Edits to an antibody Fv against the phosphocarrier protein HPr from Bacillota

Target sequence: MQKLTYKVKKMVGIHARPASALAQFARMYQSDIKLYCQNRCANAKRMVEIMELSIHKDEEILFEICGEDECRVVKALQQYCHSYL

Starting Fv, with sequential numbering along the heavy (H:) and light (L:) chains: VH: EVQLVESGGGLVQPGGSLRLSCAASGFTSKFEVFHWVRQAPGKGLEWVGWIKLLDGNTNYADSVKGRFTISADTSKNTAYLQMNSLRAEDTAVYYCARPLFDPEEGIIDLGAFGYWGQGTLVTVSS VL: DIQMTQSPSSLSASVGDRVTITCRASQDTDVPVAWYQQKPGKAPKLLIYSTDSLQSGVPSRFSGSGSGTDFTLTISSLQPEDFATYYCQQEYNGRFTFGQGTKVEIK

Predicted complex (target, then binder):
């Protein structure tokens, strides 16, 4: 299992479009990816679940990544968060 | 302006090999995904596979897995489709495509093909 | 993989008609659908992304809707240049599936 924490900086919140983009990015990997905000959990591959977390700018999020490609996923998500979140 | 240009199509015998190229211009991002999509004569669209520029990760349709290999040269913004052990059913126009990407409008849709080349014809025949 | 089944396979309509094409996914994935137009001898063109968002440069007579497993492309007033084949498409788990296509012919 790999973990990644990140503080959201580049947008007011993770609403429909950012949630869809993140979910699509996550679905291109085999690992299971869970996303946490304030102890609530979402499947990061599902746009609707991400939106239900109601993530805002300056909130800390946590990804938990489990699978055969988990090391690749954590590196990719680090770059994704830095570029878009 | 984004532009995709395929090349390398032609006539090849069954069991043969062919390498296609897709050159992209107009913008680049390390998060880009190059797709190959094919269309047999008179048939619908069939996704073939993709490569992620970020880490070289690939995925393939079951119909081509083990026979086709997608690679990329990021310095040339070019993707390649190496086709081996070609069969008659591989006869198609091969398109390269890229996801819808307009970061100025806040649009990144990896699930939709926003940009397409004009295609290159591959004919597998004796 | 998700199978995408379009209906009808073909249709004929007059200029000005309202045309509706449906697409059914084999399972509910919570994933949006894209729609493409393809004219003979040409590459496909994206019309609708994210189920209901109109791509830049696409006329407003095109619209998309749907949820779950059932999705619809609507042309509110068919024009002569809309003679084409239309495809729906969905991504799931990093794999991509097109519907079999719907050919729209102008009477």
């Amino acid at each position: 299992m790999q973990k990644l924490t990140y503080k959201v900086k580049k947008m007011v919140g993770i609403h429909a479009r950012p949630a869809s983009a993140l979910a699509q990015f996550a679905r291109m990997y085999q690992s299971d990816i869970k996303l946490y905000c304030q102890n609530r959990c979402a499947n990061a591959k599902r746009m609707v679940e991400i939106m239900e977390l109601s993530i805002h700018k300056d909130e800390e999020i946590l990804f938990e990544i489990c699978g055969e490609d988990e090391c690749r996923v954590v590196k990719a998500l680090q770059q994704y968060c830095h570029s878009y979140l | 302006e984004v532009q995709l240009v395929e090349s390398g199509g032609g006539l090849v015998q069954p069991g043969g090999s062919l390498r296609l190229s897709c050159a992209a211009s107009g913008f680049t991002s390390k998060f880009e995904v190059f797709h190959w999509v094919r269309q047999a004569p008179g048939k619908g669209l069939e996704w073939v596979g993709w490569i992620k520029l970020l880490d070289g990760n690939t995925n393939y349709a079951d119909s081509v897995k083990g026979r086709f290999t997608i690679s990329a040269d990021t310095s040339k913004n070019t993707a390649y489709l190496q086709m081996n052990s070609l069969r008659a059913e591989d006869t198609a126009v091969y398109y390269c495509a890229r996801p819808l990407f307009d970061p100025e409008e806040g649009i990144i849709d990896l699930g939709a093909f926003g940009y397409w080349g004009q295609g290159t014809l591959v004919t597998v025949s004796s | 993989d998700i199978q995408m089944t379009q209906s009808p396979s073909s249709l004929s309509a007059s200029v000005g008609d309202r045309v509706t094409i449906t697409c059914r996914a084999s399972q509910d994935t919570d994933v949006p659908v894209a729609w493409y137009q393809q004219k003979p001898g040409k590459a496909p063109k994206l019309l609708i992304y994210s189920t209901d968002s109109l791509q830049s440069g696409v006329p407003s007579r095109f619209s998309g809707s749907g949820s779950g497993t059932d999705f619809t492309l609507t042309i509110s007033s068919l024009q002569p240049e809309d003679f084409a084949t239309y495809y729906c498409q969905q991504e799931y788990n990093g794999r991509f599936t097109f519907g079999q296509g719907t050919k729209v012919e102008i009477k």

All structures and binding effects described here were inferred by computation, and none was measured.

The first variant put threonine in place of H:Phe31 and lysine in place of H:Asn57. The phenylalanine, in CDR-H1, had rested against the target's Phe25, Gln79, Tyr80, Ser83 and Tyr84, while the asparagine, in CDR-H2, had hydrogen-bonded to its Arg72. Predicted binding came out about level with the starting design, which remained the reference. The threonine hydrogen-bonded to Tyr84, and the lysine formed a salt bridge with the target's Asp69 but lay near the like charge of Arg72. Gains and losses may have cancelled.

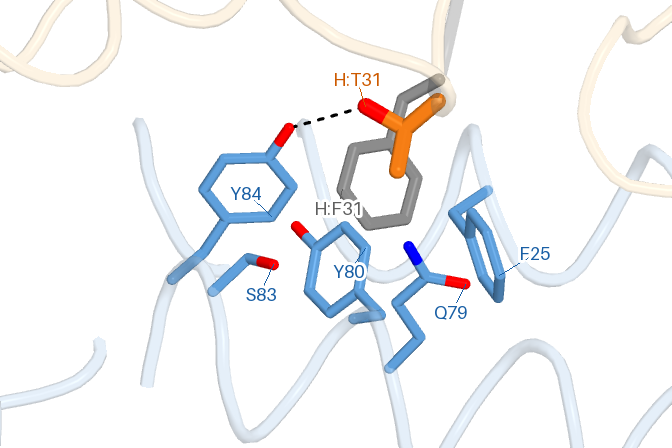
Threonine in place of H:Phe31, with the old side chain gray, the new one orange, and the target's Phe25, Gln79, Tyr80, Ser83 and Tyr84 blue. Dashes in these pictures mark polar contacts in a single prediction; the text follows the consensus of the predictions, so the two can differ.

Next came asparagine in place of L:Val31 and aspartate in place of L:Glu91. Both original residues had touched the target's Arg27, the glutamate through a salt bridge from CDR-L3. The modelled complex seemed far more loosely bound, and no reliable pose emerged. A shorter acid and a more polar neighbour may have held the arginine poorly, though their effects could not be separated.

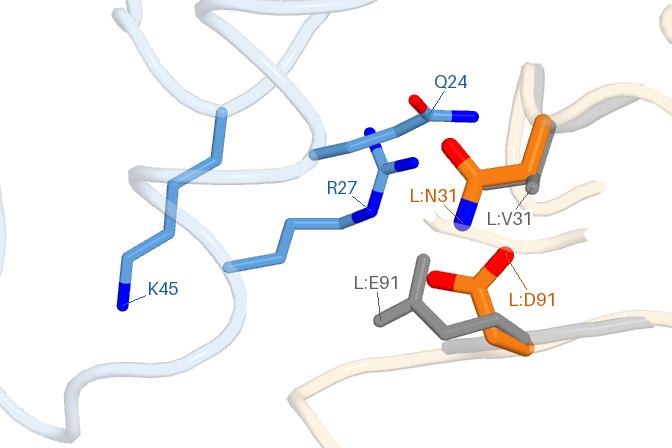
Aspartate in place of L:Glu91 and asparagine in place of L:Val31, laid onto the earlier pose beside the target's Gln24, Arg27 and Lys45.

Glutamate was then tried in place of H:Lys30, which had hydrogen-bonded to the target's Gln79. Predicted affinity was essentially neither gained nor lost, and the reference stood. The glutamate only grazed Gln79, suggesting that neither the hydrogen bond nor the positive charge was worth much here.

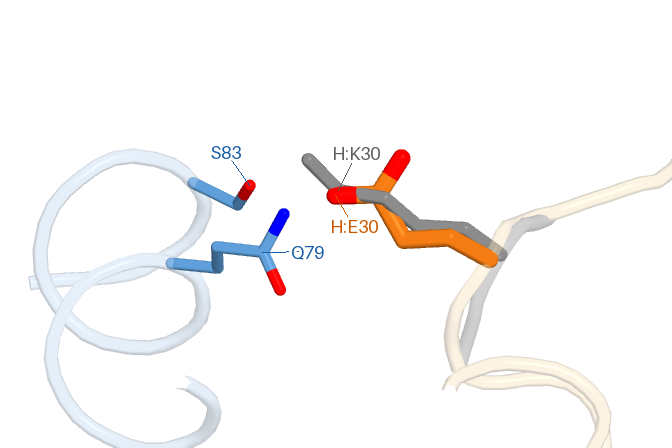
Glutamate in place of H:Lys30, near the target's Gln79 and Ser83.

Another variant had leucine in place of L:Asp30, a CDR-L1 residue that had lain against the target's Arg46 and Val48 and formed a salt bridge with the arginine. The edit was a large loss for predicted binding, and the Fv could not be placed with confidence. Leucine might suit a valine neighbour, but it cannot pair with arginine's charge, so the salt bridge was probably the valuable contact.

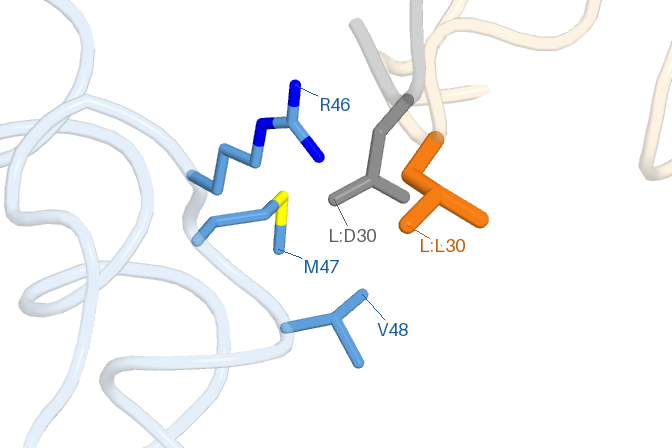
Leucine in place of L:Asp30, with the target's Arg46, Met47 and Val48.

Serine in place of H:Asn57 was combined with aspartate in place of L:Glu91, altering partners of the target's Arg72 and Arg27, respectively. The computation placed this variant below the reference. The aspartate kept the salt bridge but lacked the glutamate's packing, and the serine scarcely reached Arg72. Elsewhere, hydrogen bonds to the target's Tyr29 and Gln24 disappeared, as did the bridge to Arg46. The shorter side chains may have disturbed the seating of the whole Fv.

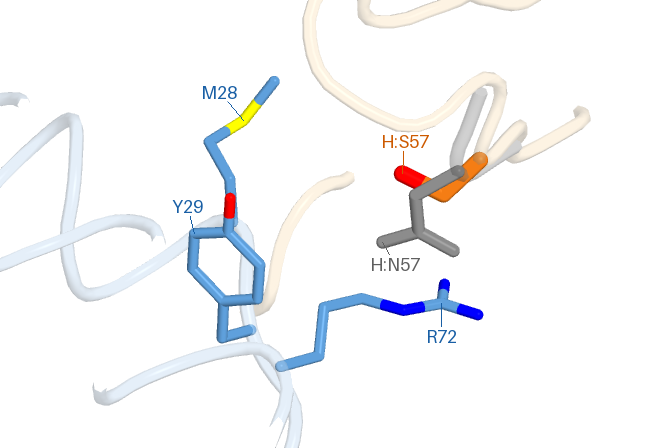
Serine in place of H:Asn57, beside the target's Met28, Tyr29 and Arg72.

Aspartate was next put in place of H:Gly56, a CDR-H2 residue with no lasting target contact. The complex was predicted to be more tightly bound, and this variant became the reference. The aspartate made no lasting contact either. L:Ser53 gained a hydrogen bond to the target's Arg17, while L:Gly94 lost its backbone hydrogen bond to Arg27. These contacts did not explain the gain, which might reflect loop shape or longer-range electrostatics.

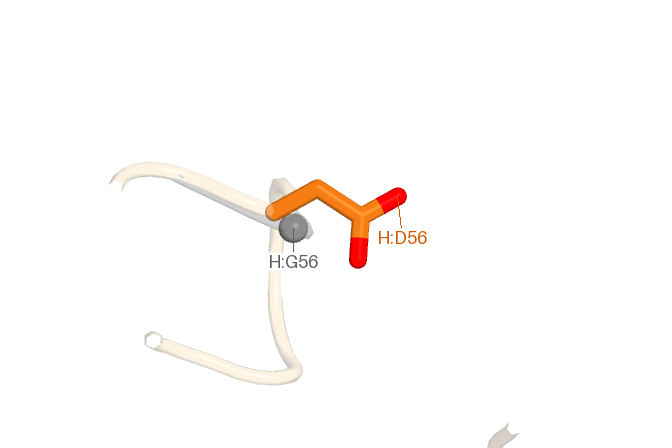
Aspartate in place of H:Gly56, with no target residue near enough to be drawn.

On that background came isoleucine in place of L:Val31 and alanine in place of L:Gly94, where both old residues now only brushed the target's Arg27. Predicted affinity fell sharply. Yet the isoleucine packed against Arg27 and the alanine against the target's Met28, so added contact did not account for the result. The region may have little room to spare, or the CDR-L3 backbone may need glycine's flexibility.

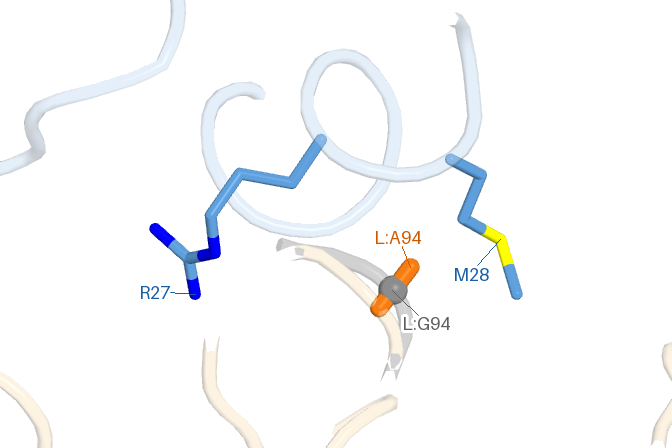
Alanine in place of L:Gly94, next to the target's Arg27 and Met28.

The following variant carried aspartate in place of H:Ser29 and glycine in place of L:Glu91. The serine had been in faint contact with the target's Tyr84, and the glutamate had been salt-bridged to Arg27. Together the edits were a heavy loss for computed binding and left the pose uncertain. Removal of the salt bridge was the likelier cause, although the new heavy-chain charge could have contributed.

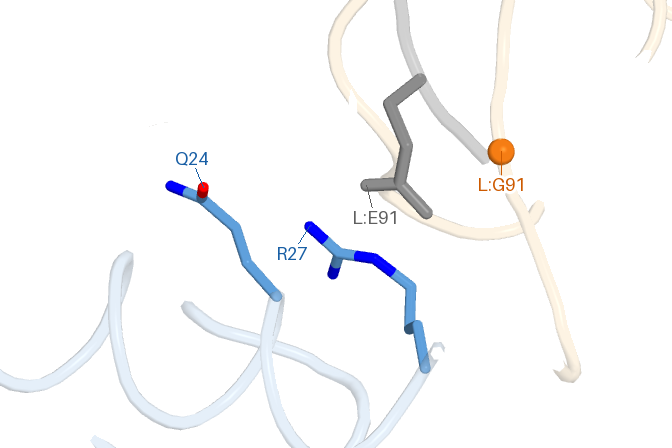
Glycine in place of L:Glu91, with the target's Gln24 and Arg27.

Leucine was then tested in place of H:Gly111, in CDR-H3, which had lightly touched the target's Gln24. The prediction put it far below the reference, with no dependable binding geometry. A bulky hydrocarbon was probably ill suited to the polar surroundings of the target's Gln24 and Arg27.

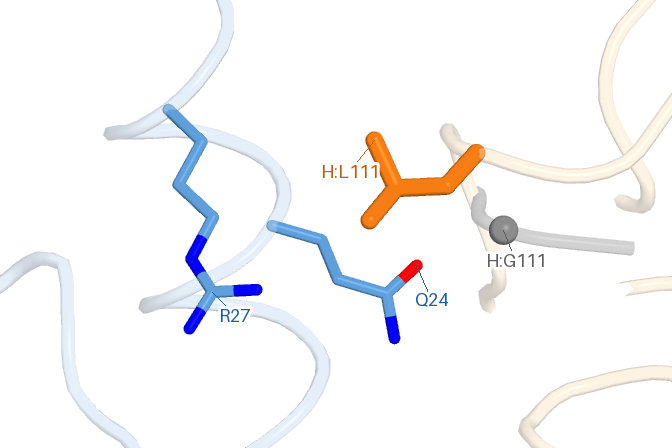
Leucine in place of H:Gly111, near the target's Gln24 and Arg27.

Leucine was also introduced in place of both H:Asp55 and L:Val31. The aspartate had hydrogen-bonded to the target's Tyr29 and lain against Arg72, while the valine had skimmed Arg27. In the model, the complex seemed much more loosely bound and had no well-defined pose. Leucine could neither accept the tyrosine's hydrogen bond nor complement Arg72, which offered one explanation. However, L:Val31 had now been replaced in three poorly performing variants, though never alone.

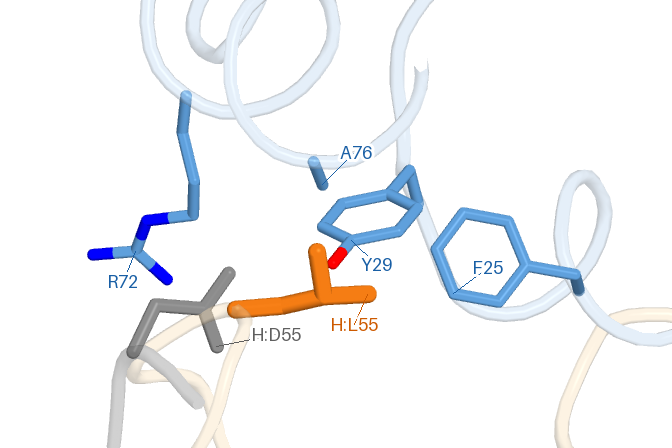
Leucine in place of H:Asp55, laid onto the earlier pose among the target's Phe25, Tyr29, Arg72 and Ala76.

Valine in place of H:Leu54 was paired with tryptophan in place of H:Phe101. The old residues had packed against the target's Ala76 and Tyr84, respectively. Computed affinity was lost, and the reference was kept. The tryptophan retained the packing on Tyr84 and added a hydrogen bond, but H:Ile108 lost contact with that ring. The valine left Ala76 and only grazed the target's Tyr29 and Gln79. Lost nonpolar contact may have outweighed the additions.

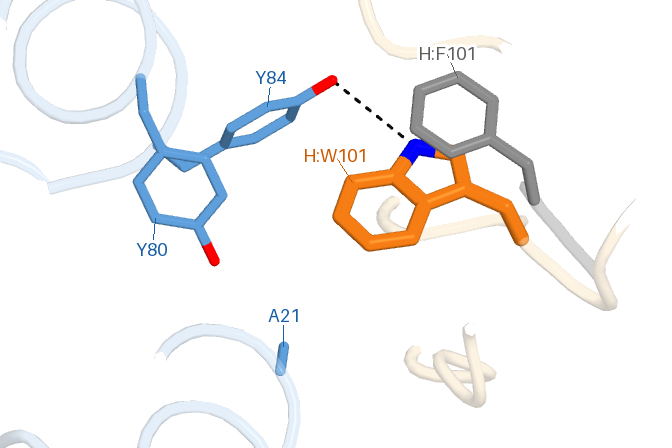
Tryptophan in place of H:Phe101, with the target's Ala21, Tyr80 and Tyr84.

Next were isoleucine in place of H:Lys30 and aspartate in place of H:Gly111. The lysine had bonded to the target's Gln79, and the glycine had just reached Gln24. The pair was a gain for predicted binding, and both edits joined H:Asp56 in the reference. The isoleucine hardly met Gln79, whereas the aspartate lay against Gln24 and formed a salt bridge with Arg27. L:Glu91 regained its packing on that arginine, and L:Gly94 its backbone hydrogen bond. The aspartate was the more plausible contributor, though it was not tested alone. Set beside the earlier leucine, it suggested that this position had room for a side chain of suitable polarity.

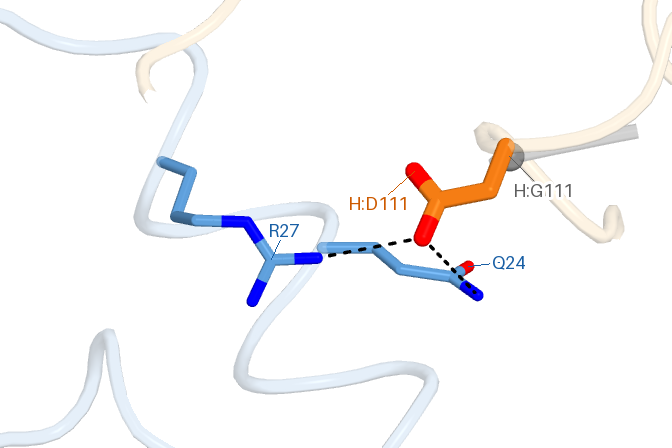
Aspartate in place of H:Gly111, beside the target's Gln24 and Arg27.

Leucine in place of H:Lys52 then came with aspartate in place of H:Glu104. The lysine had lain against the target's Met28 and Tyr29, while the glutamate had no persistent contact. The prediction placed the variant above the reference, and both edits were carried forward. The leucine packed against Met28, H:Asp55 and H:Asn57 closed against Tyr29, and H:Leu54 reached the target's Gln79. Removing a charge beside the methionine may have let CDR-H2 settle closer, although an indirect effect of H:Asp104, still out of contact, could not be excluded.

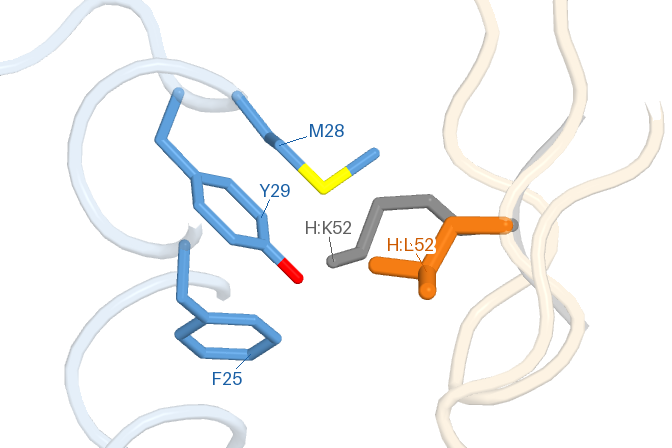
Leucine in place of H:Lys52, with the target's Phe25, Met28 and Tyr29.

Another variant had leucine in place of H:Phe31 and glutamate in place of H:Asp55. The phenylalanine had covered the target patch around Phe25, Tyr80 and Tyr84, and the aspartate had engaged Tyr29 and Arg72. The complex was predicted to be more loosely bound. The leucine kept the aromatic contacts but lost Gln79 and Ser83. The glutamate gave up Tyr29 and made a backbone hydrogen bond with Arg72, while H:Asn57 lost its bond to that arginine and H:Asp102 its salt bridge to Arg17. Since a variant with threonine at H:31 had been tolerated, the longer acid was the more likely cause.

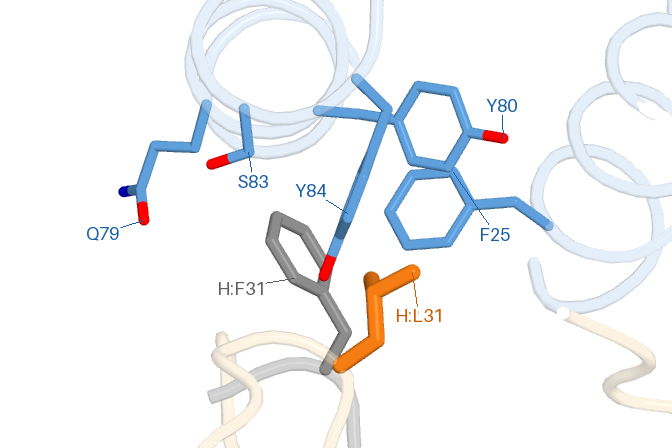
Leucine in place of H:Phe31, against the target's Phe25, Gln79, Tyr80, Ser83 and Tyr84.

Tryptophan in place of H:Asp102 was tried with phenylalanine in place of H:Gly106. In CDR-H3, the aspartate had been salt-bridged to the target's Arg17, and the glycine had brushed Tyr84. Predicted affinity was little changed, so neither edit was kept. The tryptophan packed against Arg17, perhaps making up for the salt bridge, since aromatic rings can interact favorably with arginine. The phenylalanine still made only marginal contact with Tyr84.

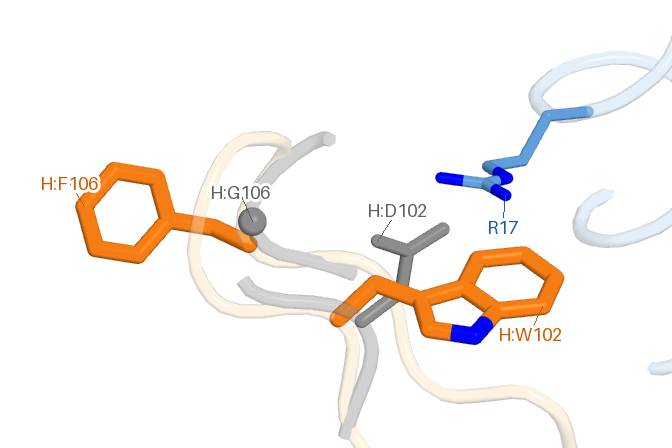
Tryptophan in place of H:Asp102 and phenylalanine in place of H:Gly106, with the target's Arg17.

The best design overall carried H:Ile30, H:Leu52, H:Asp56, H:Asp104 and H:Asp111, with the light chain unchanged. It was predicted to bind far better than the start, through a confidently modelled interface.

Final sequence: VH: EVQLVESGGGLVQPGGSLRLSCAASGFTSIFEVFHWVRQAPGKGLEWVGWILLLDDNTNYADSVKGRFTISADTSKNTAYLQMNSLRAEDTAVYYCARPLFDPDEGIIDLDAFGYWGQGTLVTVSS VL: DIQMTQSPSSLSASVGDRVTITCRASQDTDVPVAWYQQKPGKAPKLLIYSTDSLQSGVPSRFSGSGSGTDFTLTISSLQPEDFATYYCQQEYNGRFTFGQGTKVEIK

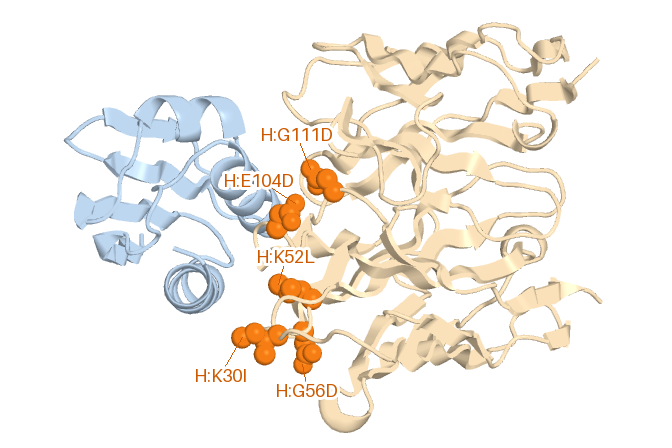
The final complex, with the target pale blue, the Fv pale orange, and side chains that differ from the start as orange spheres.

The predictions favored acids facing the target's arginines: L:Glu91 and H:Asp111 at Arg27, L:Asp30 at Arg46, and H:Asp55, which also hydrogen-bonded to Tyr29, near Arg72. Length appeared to matter, with glutamate preferred at L:91 and aspartate at H:55, although the evidence came from paired edits. Aspartate at H:56 helped without steady contact. The target's Met28 was met by nonpolar H:Val33, H:Trp50 and H:Leu52, and its surface around Phe25, Ala76 and Tyr84 by H:Phe31, H:Leu54, H:Ile107 and H:Leu110. Its Gln24 was held by hydrogen bonds from H:Asp109 and the H:Leu110 backbone.

The predictions most clearly disfavored leucine at L:30 or H:111, and they argued for caution in replacing L:Val31, L:Glu91, L:Gly94 or H:Asp55. They left more freedom at H:30, H:102 and H:106. Overall, they favored nonpolar side chains on the methionine and aromatic surfaces, and well-placed carboxylates at the neighbouring arginines.